# A helical minibinder against a DUF202 domain protein

The target, a DUF202 domain-containing protein from a Myxococcales bacterium: MSEPAQRAQHLAEQISREEARLRTLTTYSYGVRIFTWMGLILLASAAYVYGGSSSPRLALALAAAGLLGWLTGYFFAPLVAYYRDQTQGHIASAKAQLETMKQEHHG

The starting binder, 85 residues long: MIERIIKRVTKRLKEIFSDKKIEKIVERVKKRYKRSGGEDPEEIKEEIEREVEEEILMELMKLFFEVFVELLKHVIDIAISEILQ

Computed backbone of the complex, before any changes:
Amino acid sequence: MSEPAQRAQHLAEQISREEARLRTLTTYSYGVRIFTWMGLILLASAAYVYGGSSSPRLALALAAAGLLGWLTGYFFAPLVAYYRDQTQGHIASAKAQLETMKQEHHG
Amino acid sequence: MIERIIKRVTKRLKEIFSDKKIEKIVERVKKRYKRSGGEDPEEIKEEIEREVEEEILMELMKLFFEVFVELLKHVIDIAISEILQ
């Protein structure tokens, strides 16, 4: 296999791997959003139970779960976004390298 | 319940920072680059770092999810107990 063809195959394999990685991170992004919203809903439920009902045990448990869910989403959202952006950059760079190789061969 | 959560957190942290898990990632990346004919040490090192960071991220998210599920079970238990009174 010629050296340009070997480099093109390496770039194609890299792009495929990075695209699979991006799909995984996109799934994590949806999961982070779900944690955030479930956390907020549980916190609102805790406030409602505390103010309208005489069940401090239930209110406390709802608050604990809601806080964990919300903090999980808040803490991991920027991390997932960072790795998604990094992966998209690697894909764009690999595709640009392939395009540059095509331009060099055509002229 | 609290003991179960602490025990599970401790177990998962040991797994996340396990030398054997890191060795597995290193071998996987080395095999991948060997198949593609590349042995640039800097490129291999950077990919290992990325895979370790992503693996740690994934494991930490799983841990928080597991603790969240345990807290939801506790909420359900309390709610059922309050209704049955």
């Amino acid at each position: 296999m010629s050296e340009p063809a070997q480099r093109a195959q390496h770039l194609a394999e890299q792009i495929s791997r990075e695209e699979a990685r991006l799909r995984t991170l996109t799934t994590y992004s949806y999961g982070v959003r779900i944690f955030t919203w479930m956390g907020l809903i549980l916190l609102a439920s805790a406030a409602y139970v505390y103010g309208g009902s005489s069940s401090p045990r239930l209110a406390l448990a709802l608050a604990a779960a809601g806080l964990l869910g919300w903090l999980t989403g808040y803490f991991f959202a920027p991390l997932v976004a960072y790795y998604r952006d990094q992966t998209q950059g690697h894909i764009a760079s690999a595709k640009a390298q392939l395009e540059t190789m095509k331009q060099e061969h055509h002229g | 319940m609290i003991e179960r959560i602490i025990k599970r957190v401790t177990k998962r942290l040991k797994e996340i920072f396990s030398d054997k898990k890191i060795e597995k990632i290193v071998e996987r990346v080395k095999k991948r680059y060997k198949r593609s004919g590349g042995e640039d040490p800097e490129e291999i090192k950077e990919e290992i770092e990325r895979e370790v960071e992503e693996e740690i991220l994934m494991e930490l998210m799983k841990l928080f999810f597991e603790v969240f599920v345990e807290l939801l079970k506790h909420v359900i238990d309390i709610a059922i107990s309050e209704i049955l009174q």

The binder's third helix lay along a largely helical site. One end was polar, with the target's His10, Arg17, Glu18 and Arg21. The middle was hydrophobic, built around its Tyr28, Phe35, Leu68 and Phe76, and the far end reached its Ser55, Arg57 and Leu58. All structures and binding changes here came from a model's predictions, and none was measured.

Each design was made from the best design so far and compared with it. Edits always name binder residues.

## The polar end and the hydrophobic middle

The first design was Y33Q+E43R+E47W. The binder's Tyr33 had grazed the target's Arg17, Glu43 had hydrogen-bonded to the target's His10, and Glu47 had formed a salt bridge with its Arg21. The edits left the predicted hold on the target looser. Gln33 and Arg43 found no steady partner, and Trp47 made only glancing contacts. Polar bonds lost without replacement may explain this, though no single edit could be blamed.

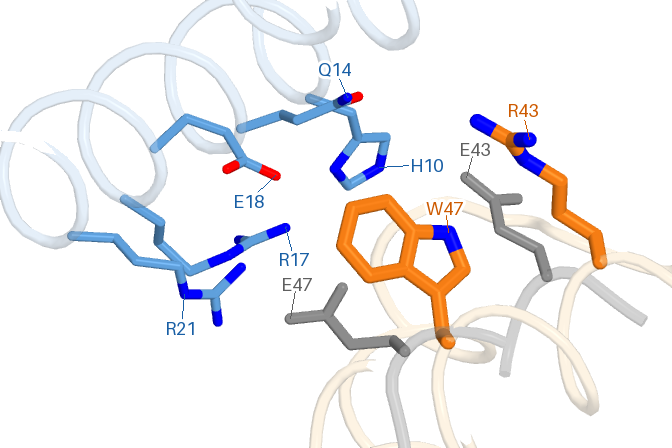
E47W and E43R near the target's His10, Gln14 and Arg21, with old side chains gray, new ones orange and target residues blue. Only one of the repeated predictions is pictured each time, with dashes for its possible hydrogen bonds; the text counts only contacts that most of the models share.

S36N altered a serine that brushed the target's Gln6, His10 and Glu13. In the model, it seemed not to matter for binding. Asparagine still only skimmed the last two.

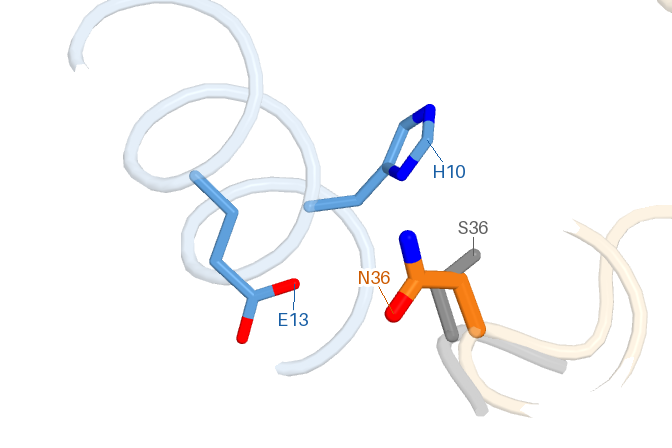
S36N beside the target's His10 and Glu13.

V67I enlarged a valine resting on the target's Leu68. Predicted binding remained comparable. Isoleucine kept that contact, and its extra carbon found no new partner.

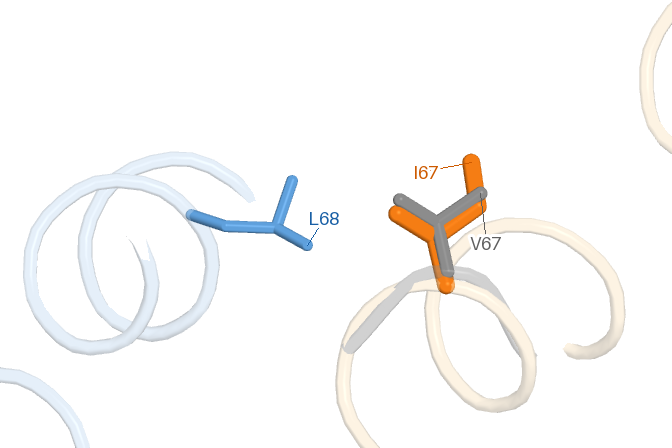
V67I beside the target's Leu68.

K62N replaced a lysine with no steady target contact. Computed affinity moved upward, and the edit was kept. Asn62 lay against the target's Tyr28 and hydrogen-bonded to it, while the binder's Met58 gained the target's Thr24 and Leu25. A short amide probably suited the tyrosine, which offers both a ring and a hydroxyl, better than a long, mobile lysine.

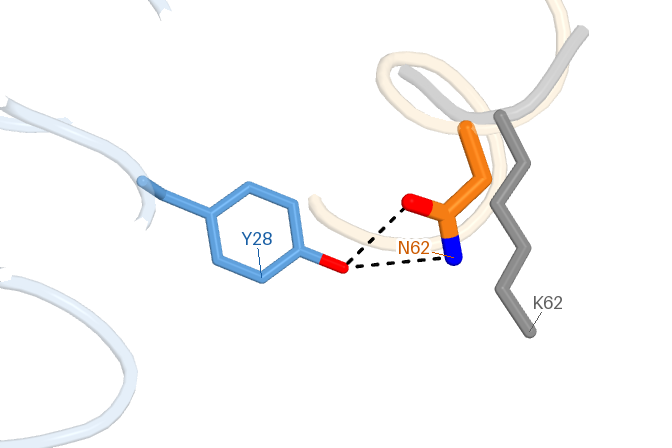
K62N beside the target's Tyr28.

## Around the target's Arg21 and Tyr28

R32Q+R50D removed two arginines. Arg32 had lain against the target's Arg17, while Arg50 had bonded to the target's Glu18 and Thr87 and leaned on its His90. With these edits, the target was expected to be held far more weakly. Gln32 lost contact and Asp50 merely grazed the target's Gln86. Both arginines had sat near like charges, but their reach and contacts apparently outweighed that repulsion.

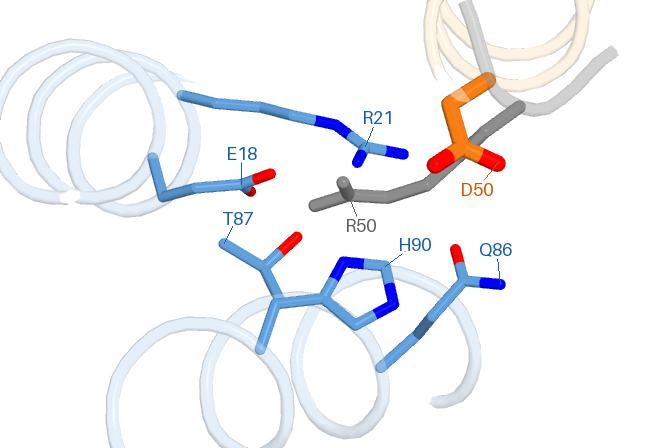
R50D among the target's Glu18, Arg21, Gln86, Thr87 and His90.

E54V replaced a glutamate that paired with the target's Arg21 and touched its Tyr83. The modelled hold stayed as it was. Valine kept only the tyrosine contact. The salt bridge may have been dispensable because other binder glutamates also served Arg21.

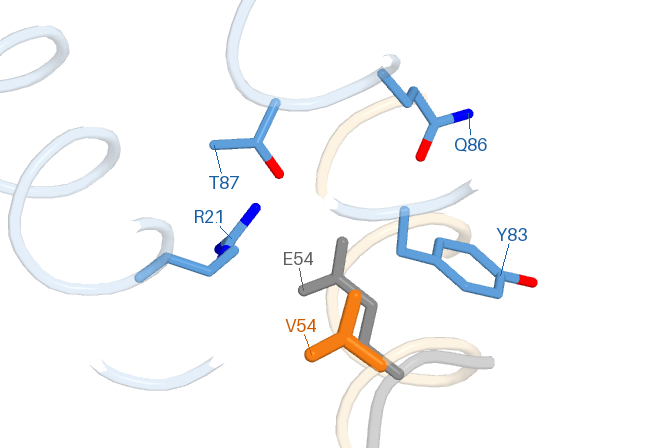
E54V with the target's Arg21 and Tyr83.

M58L+M61I exchanged two methionines. Met58 had touched the target's Thr24, Leu25 and Tyr28, and Met61 its Tyr28, Phe76 and Val80. The pair seemed to help predicted binding and was carried forward. Leu58 retained only Tyr28, while Ile61 traded Val80 for the target's Val32. Branched, less flexible side chains may have fitted at a lower cost in ordering, but the two edits were not separated.

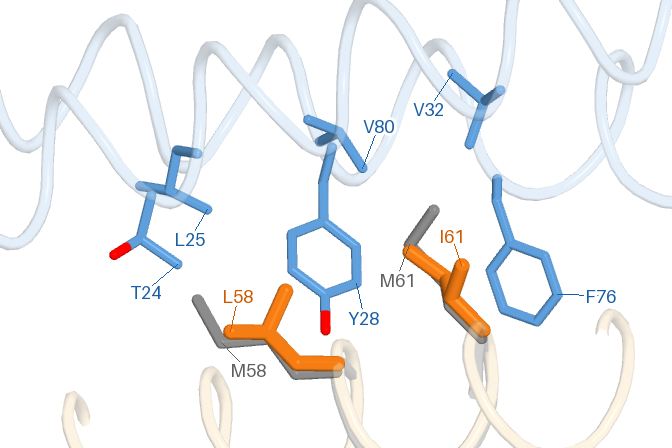
M61I and M58L with the target's Tyr28, Val32, Phe76 and Val80.

## The binder's loop and the target's Phe76 and Tyr83

G38I added a side chain to a loop position with no steady target contact. Computed binding remained comparable. Isoleucine reached the target's His10, but other contacts slipped, including one between the binder's Phe68 and the target's Ala65, perhaps cancelling any gain.

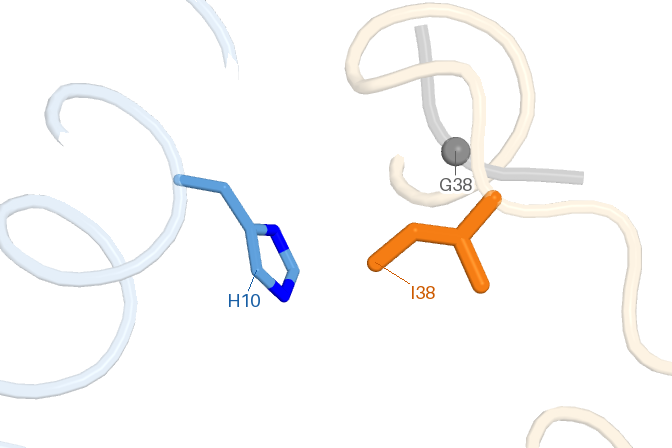
G38I beside the target's His10.

In E53D+F64Y+L72V, Glu53 had hydrogen-bonded to the target's Tyr83, Phe64 had lain against its Leu68, Thr72 and Phe76, and Leu72 had met its Leu42. Predicted affinity did not move appreciably. Tyr64 kept the ring contacts and bonded to the backbone of the target's Leu68, whereas Asp53 lost its hydrogen bond and Val72 drew back from Leu42. Gains and losses may have balanced.

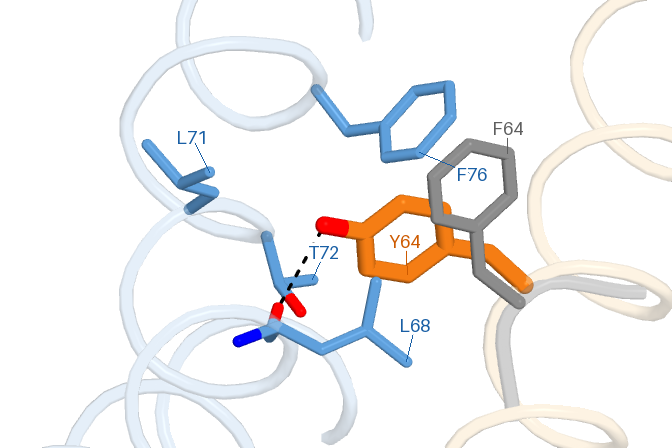
F64Y with the target's Leu68, Thr72 and Phe76.

L57P replaced a leucine nestled among the target's Phe76, Leu79, Val80 and Tyr83. With it, the model had the target held more weakly. Proline kept only Leu79. It covers less surface and lacks the backbone NH that a helix needs, and both probably counted.

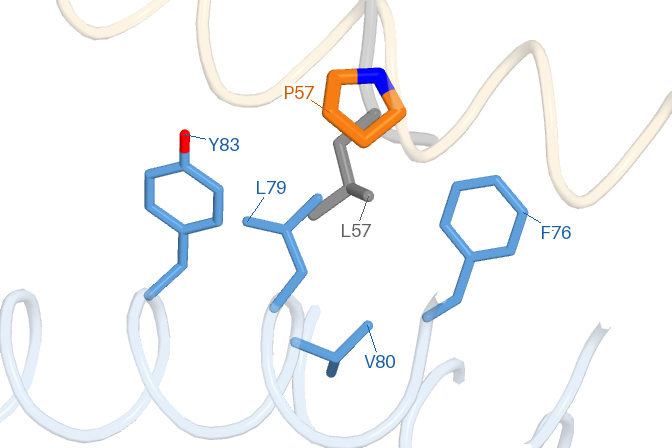
L57P with the target's Phe76, Leu79, Val80 and Tyr83.

E53Y+A79G changed the glutamate bonded to the target's Tyr83 and an alanine that skimmed its Leu58. The predicted hold was left much as before. Tyr53 only brushed Tyr83, and Gly79 stayed marginal. Again, the hydrogen bond from position 53 looked expendable.

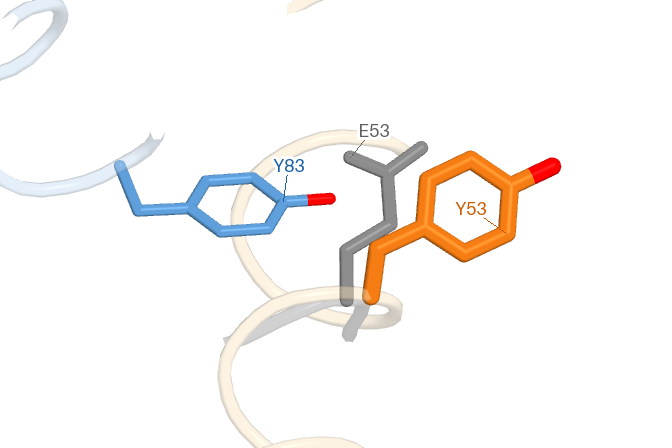
E53Y beside the target's Tyr83.

## Along the binder's third helix

R50W+F68Y+V75F introduced larger aromatic side chains. Arg50 had paired with the target's Glu18, Phe68 had sat among its Phe35, Met38 and Leu42, and Val75 had touched its Ala61 and Leu62. The set seemed to hurt modelled binding severely. Trp50 and Phe75 both found new contacts, but the salt bridge became a hydrogen bond, and Tyr68 bonded to the backbone of the target's Ala65 while losing Met38 and Leu42. A hydroxyl may have suited that greasy pocket poorly, although any of the edits could have contributed.

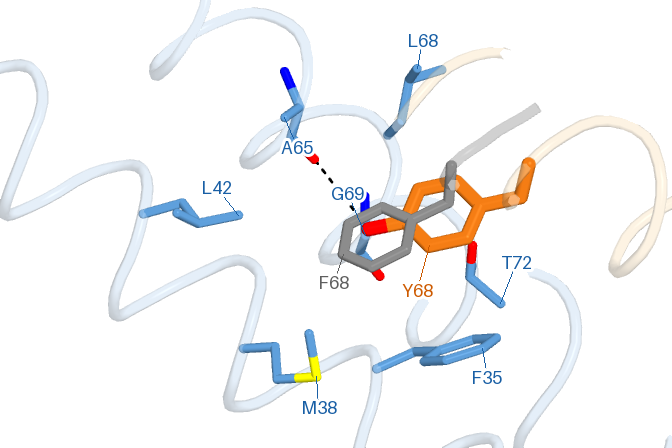
F68Y among the target's Phe35, Met38, Leu42 and Ala65.

E47K+E53I+E54D changed three glutamates: Glu47 and Glu54 had paired with the target's Arg21, and Glu53 with its Tyr83. Predicted binding deteriorated sharply. Asp54 kept its salt bridge and Ile53 grazed Tyr83, while Lys47 sat near the target's Arg17, which the binder's Arg32 no longer touched. Since positions 53 and 54 had tolerated other edits, the new positive charge was the likeliest cause.

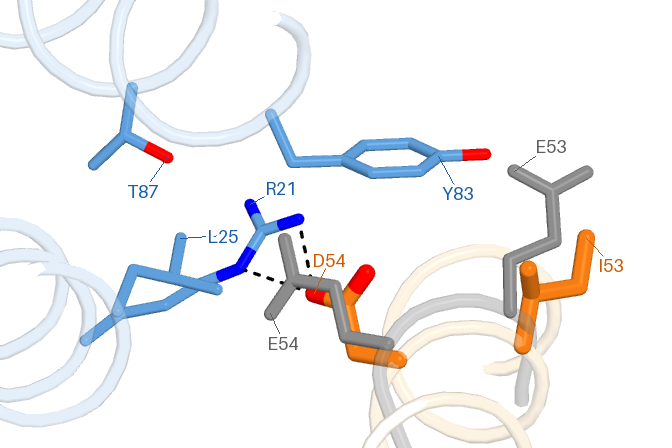
E54D and E53I with the target's Arg21 and Tyr83.

I78Q made a polar residue of an isoleucine lying against the target's Arg57 and Leu58. Computed affinity held level. Glutamine kept both contacts, suggesting that this edge did not require a hydrophobic side chain.

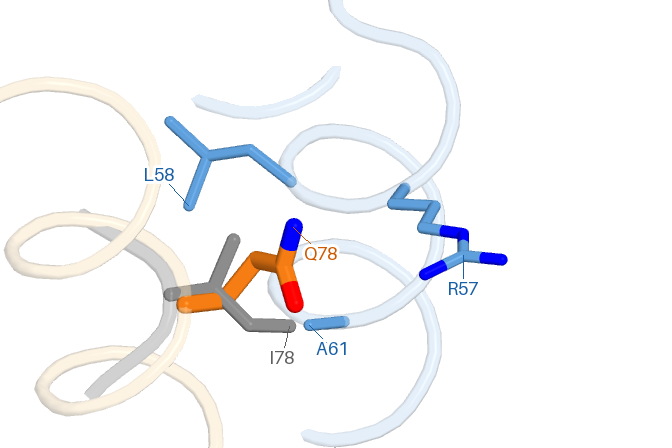
I78Q with the target's Arg57 and Leu58.

L58P altered the binder leucine resting on the target's Tyr28. The target was then predicted to be held far more weakly. Proline still touched Tyr28, but the binder's Asn62 no longer lay against that ring, and its Ile61 lost the target's Val32. A distorted helix probably displaced these neighbors.

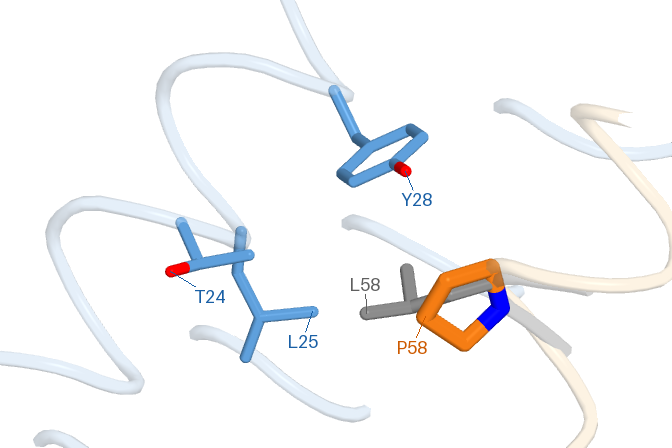
L58P with the target's Thr24, Leu25 and Tyr28.

## The two ends of the interface

In E47G+L60Y+E82T, Glu47 had paired with the target's Arg21, Leu60 had touched its Phe76, and Glu82 had hydrogen-bonded to its Ser55. The edits left the computed hold much looser. Tyr60 kept Phe76, but Gly47 made no steady contact and Thr82 only skimmed Ser55. Losing polar bonds at both ends, with a glycine softening the helix, plausibly did the damage.

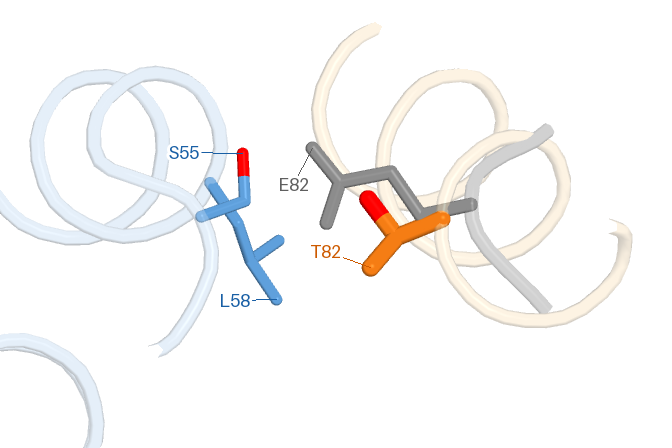
E82T near the target's Ser55 and Leu58.

E47W+V69F+I78V changed that same Glu47, a valine with no steady target contact, and the isoleucine beside the target's Arg57 and Leu58. The combination seemed to help predicted binding and was kept. Trp47 settled against the target's His10 and Gln14, Phe69 reached its Phe35, and Val78 preserved the old contacts. The binder's Ser36 and Glu43 also engaged His10 more closely. The new aromatic contacts probably helped. E47W had accompanied a loss in the first design, where Tyr33 and Glu43 were also replaced, so its value may have depended on those neighbors.

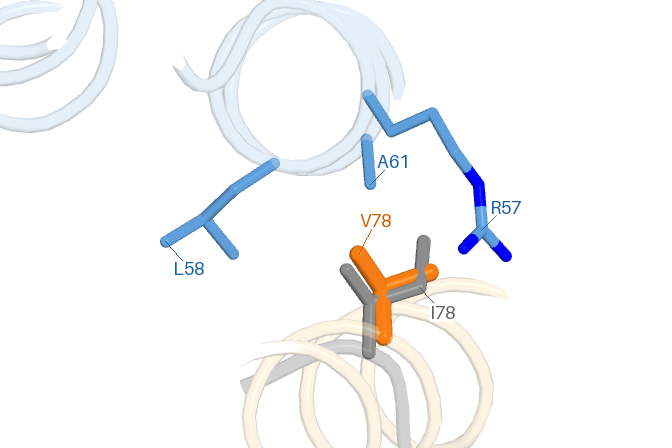
I78V with the target's Arg57 and Leu58.

E51M replaced a glutamate that formed salt bridges with the target's Arg17 and Arg21. Modelled binding deteriorated greatly. Methionine touched Arg21 but could not offset either charge, and the binder's Tyr33 and Ser36 lost contacts with the target's His10. With Glu47 already gone, this acid had probably become hard to spare.

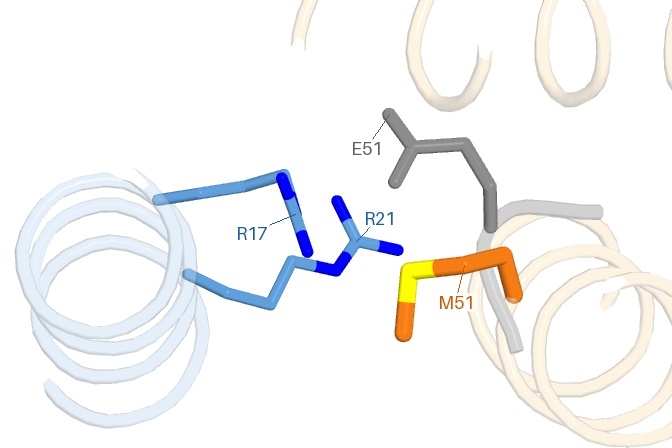
E51M with the target's Arg17 and Arg21.

## The whole interface

The best design overall carried E47W+M58L+M61I+K62N+V69F+I78V. It was predicted to bind far better than the start, and its interface was modelled with confidence.

Its sequence: MIERIIKRVTKRLKEIFSDKKIEKIVERVKKRYKRSGGEDPEEIKEWIEREVEEEILLELINLFFEVFFELLKHVIDVAISEILQ

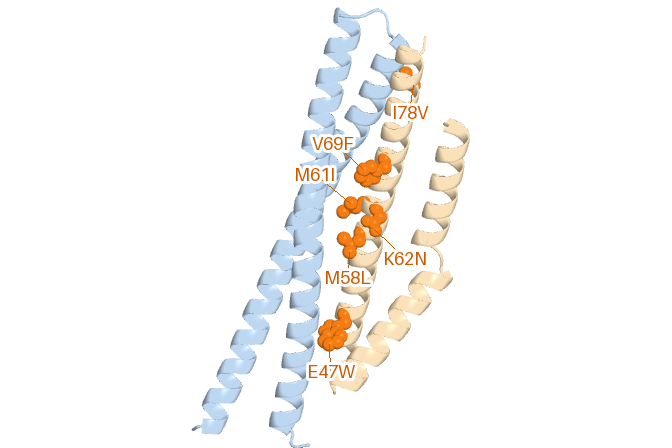
The final complex, with the target pale blue, the binder pale orange and side chains that differ from the start as orange spheres.

The predictions favored an unbroken helix with a hydrophobic middle. The binder's Leu57, Leu58 and Ile61 supplied aliphatic surface around the target's Tyr28 and Phe76, and its Phe64, Phe65, Phe68 and Phe69 supplied rings around the target's Phe35 and Leu68. A short amide at binder position 62 suited the target's Tyr28.

At the polar end, they favored an acid at binder position 51 facing the target's Arg17 and Arg21 and, less certainly, an arginine at 50 reaching its Glu18. Tryptophan at 47 fitted near the target's His10 when the binder's Tyr33 and Glu43 were present. Binder positions 36, 38, 53, 54, 67 and 78 tolerated at least some substitutions.

The clearest things to avoid were proline at 57 or 58 and loss of the acid at 51. Lysine or glycine at 47, tyrosine at 68, phenylalanine at 75 and threonine at 82 were also suspect, though each was tested only alongside other edits.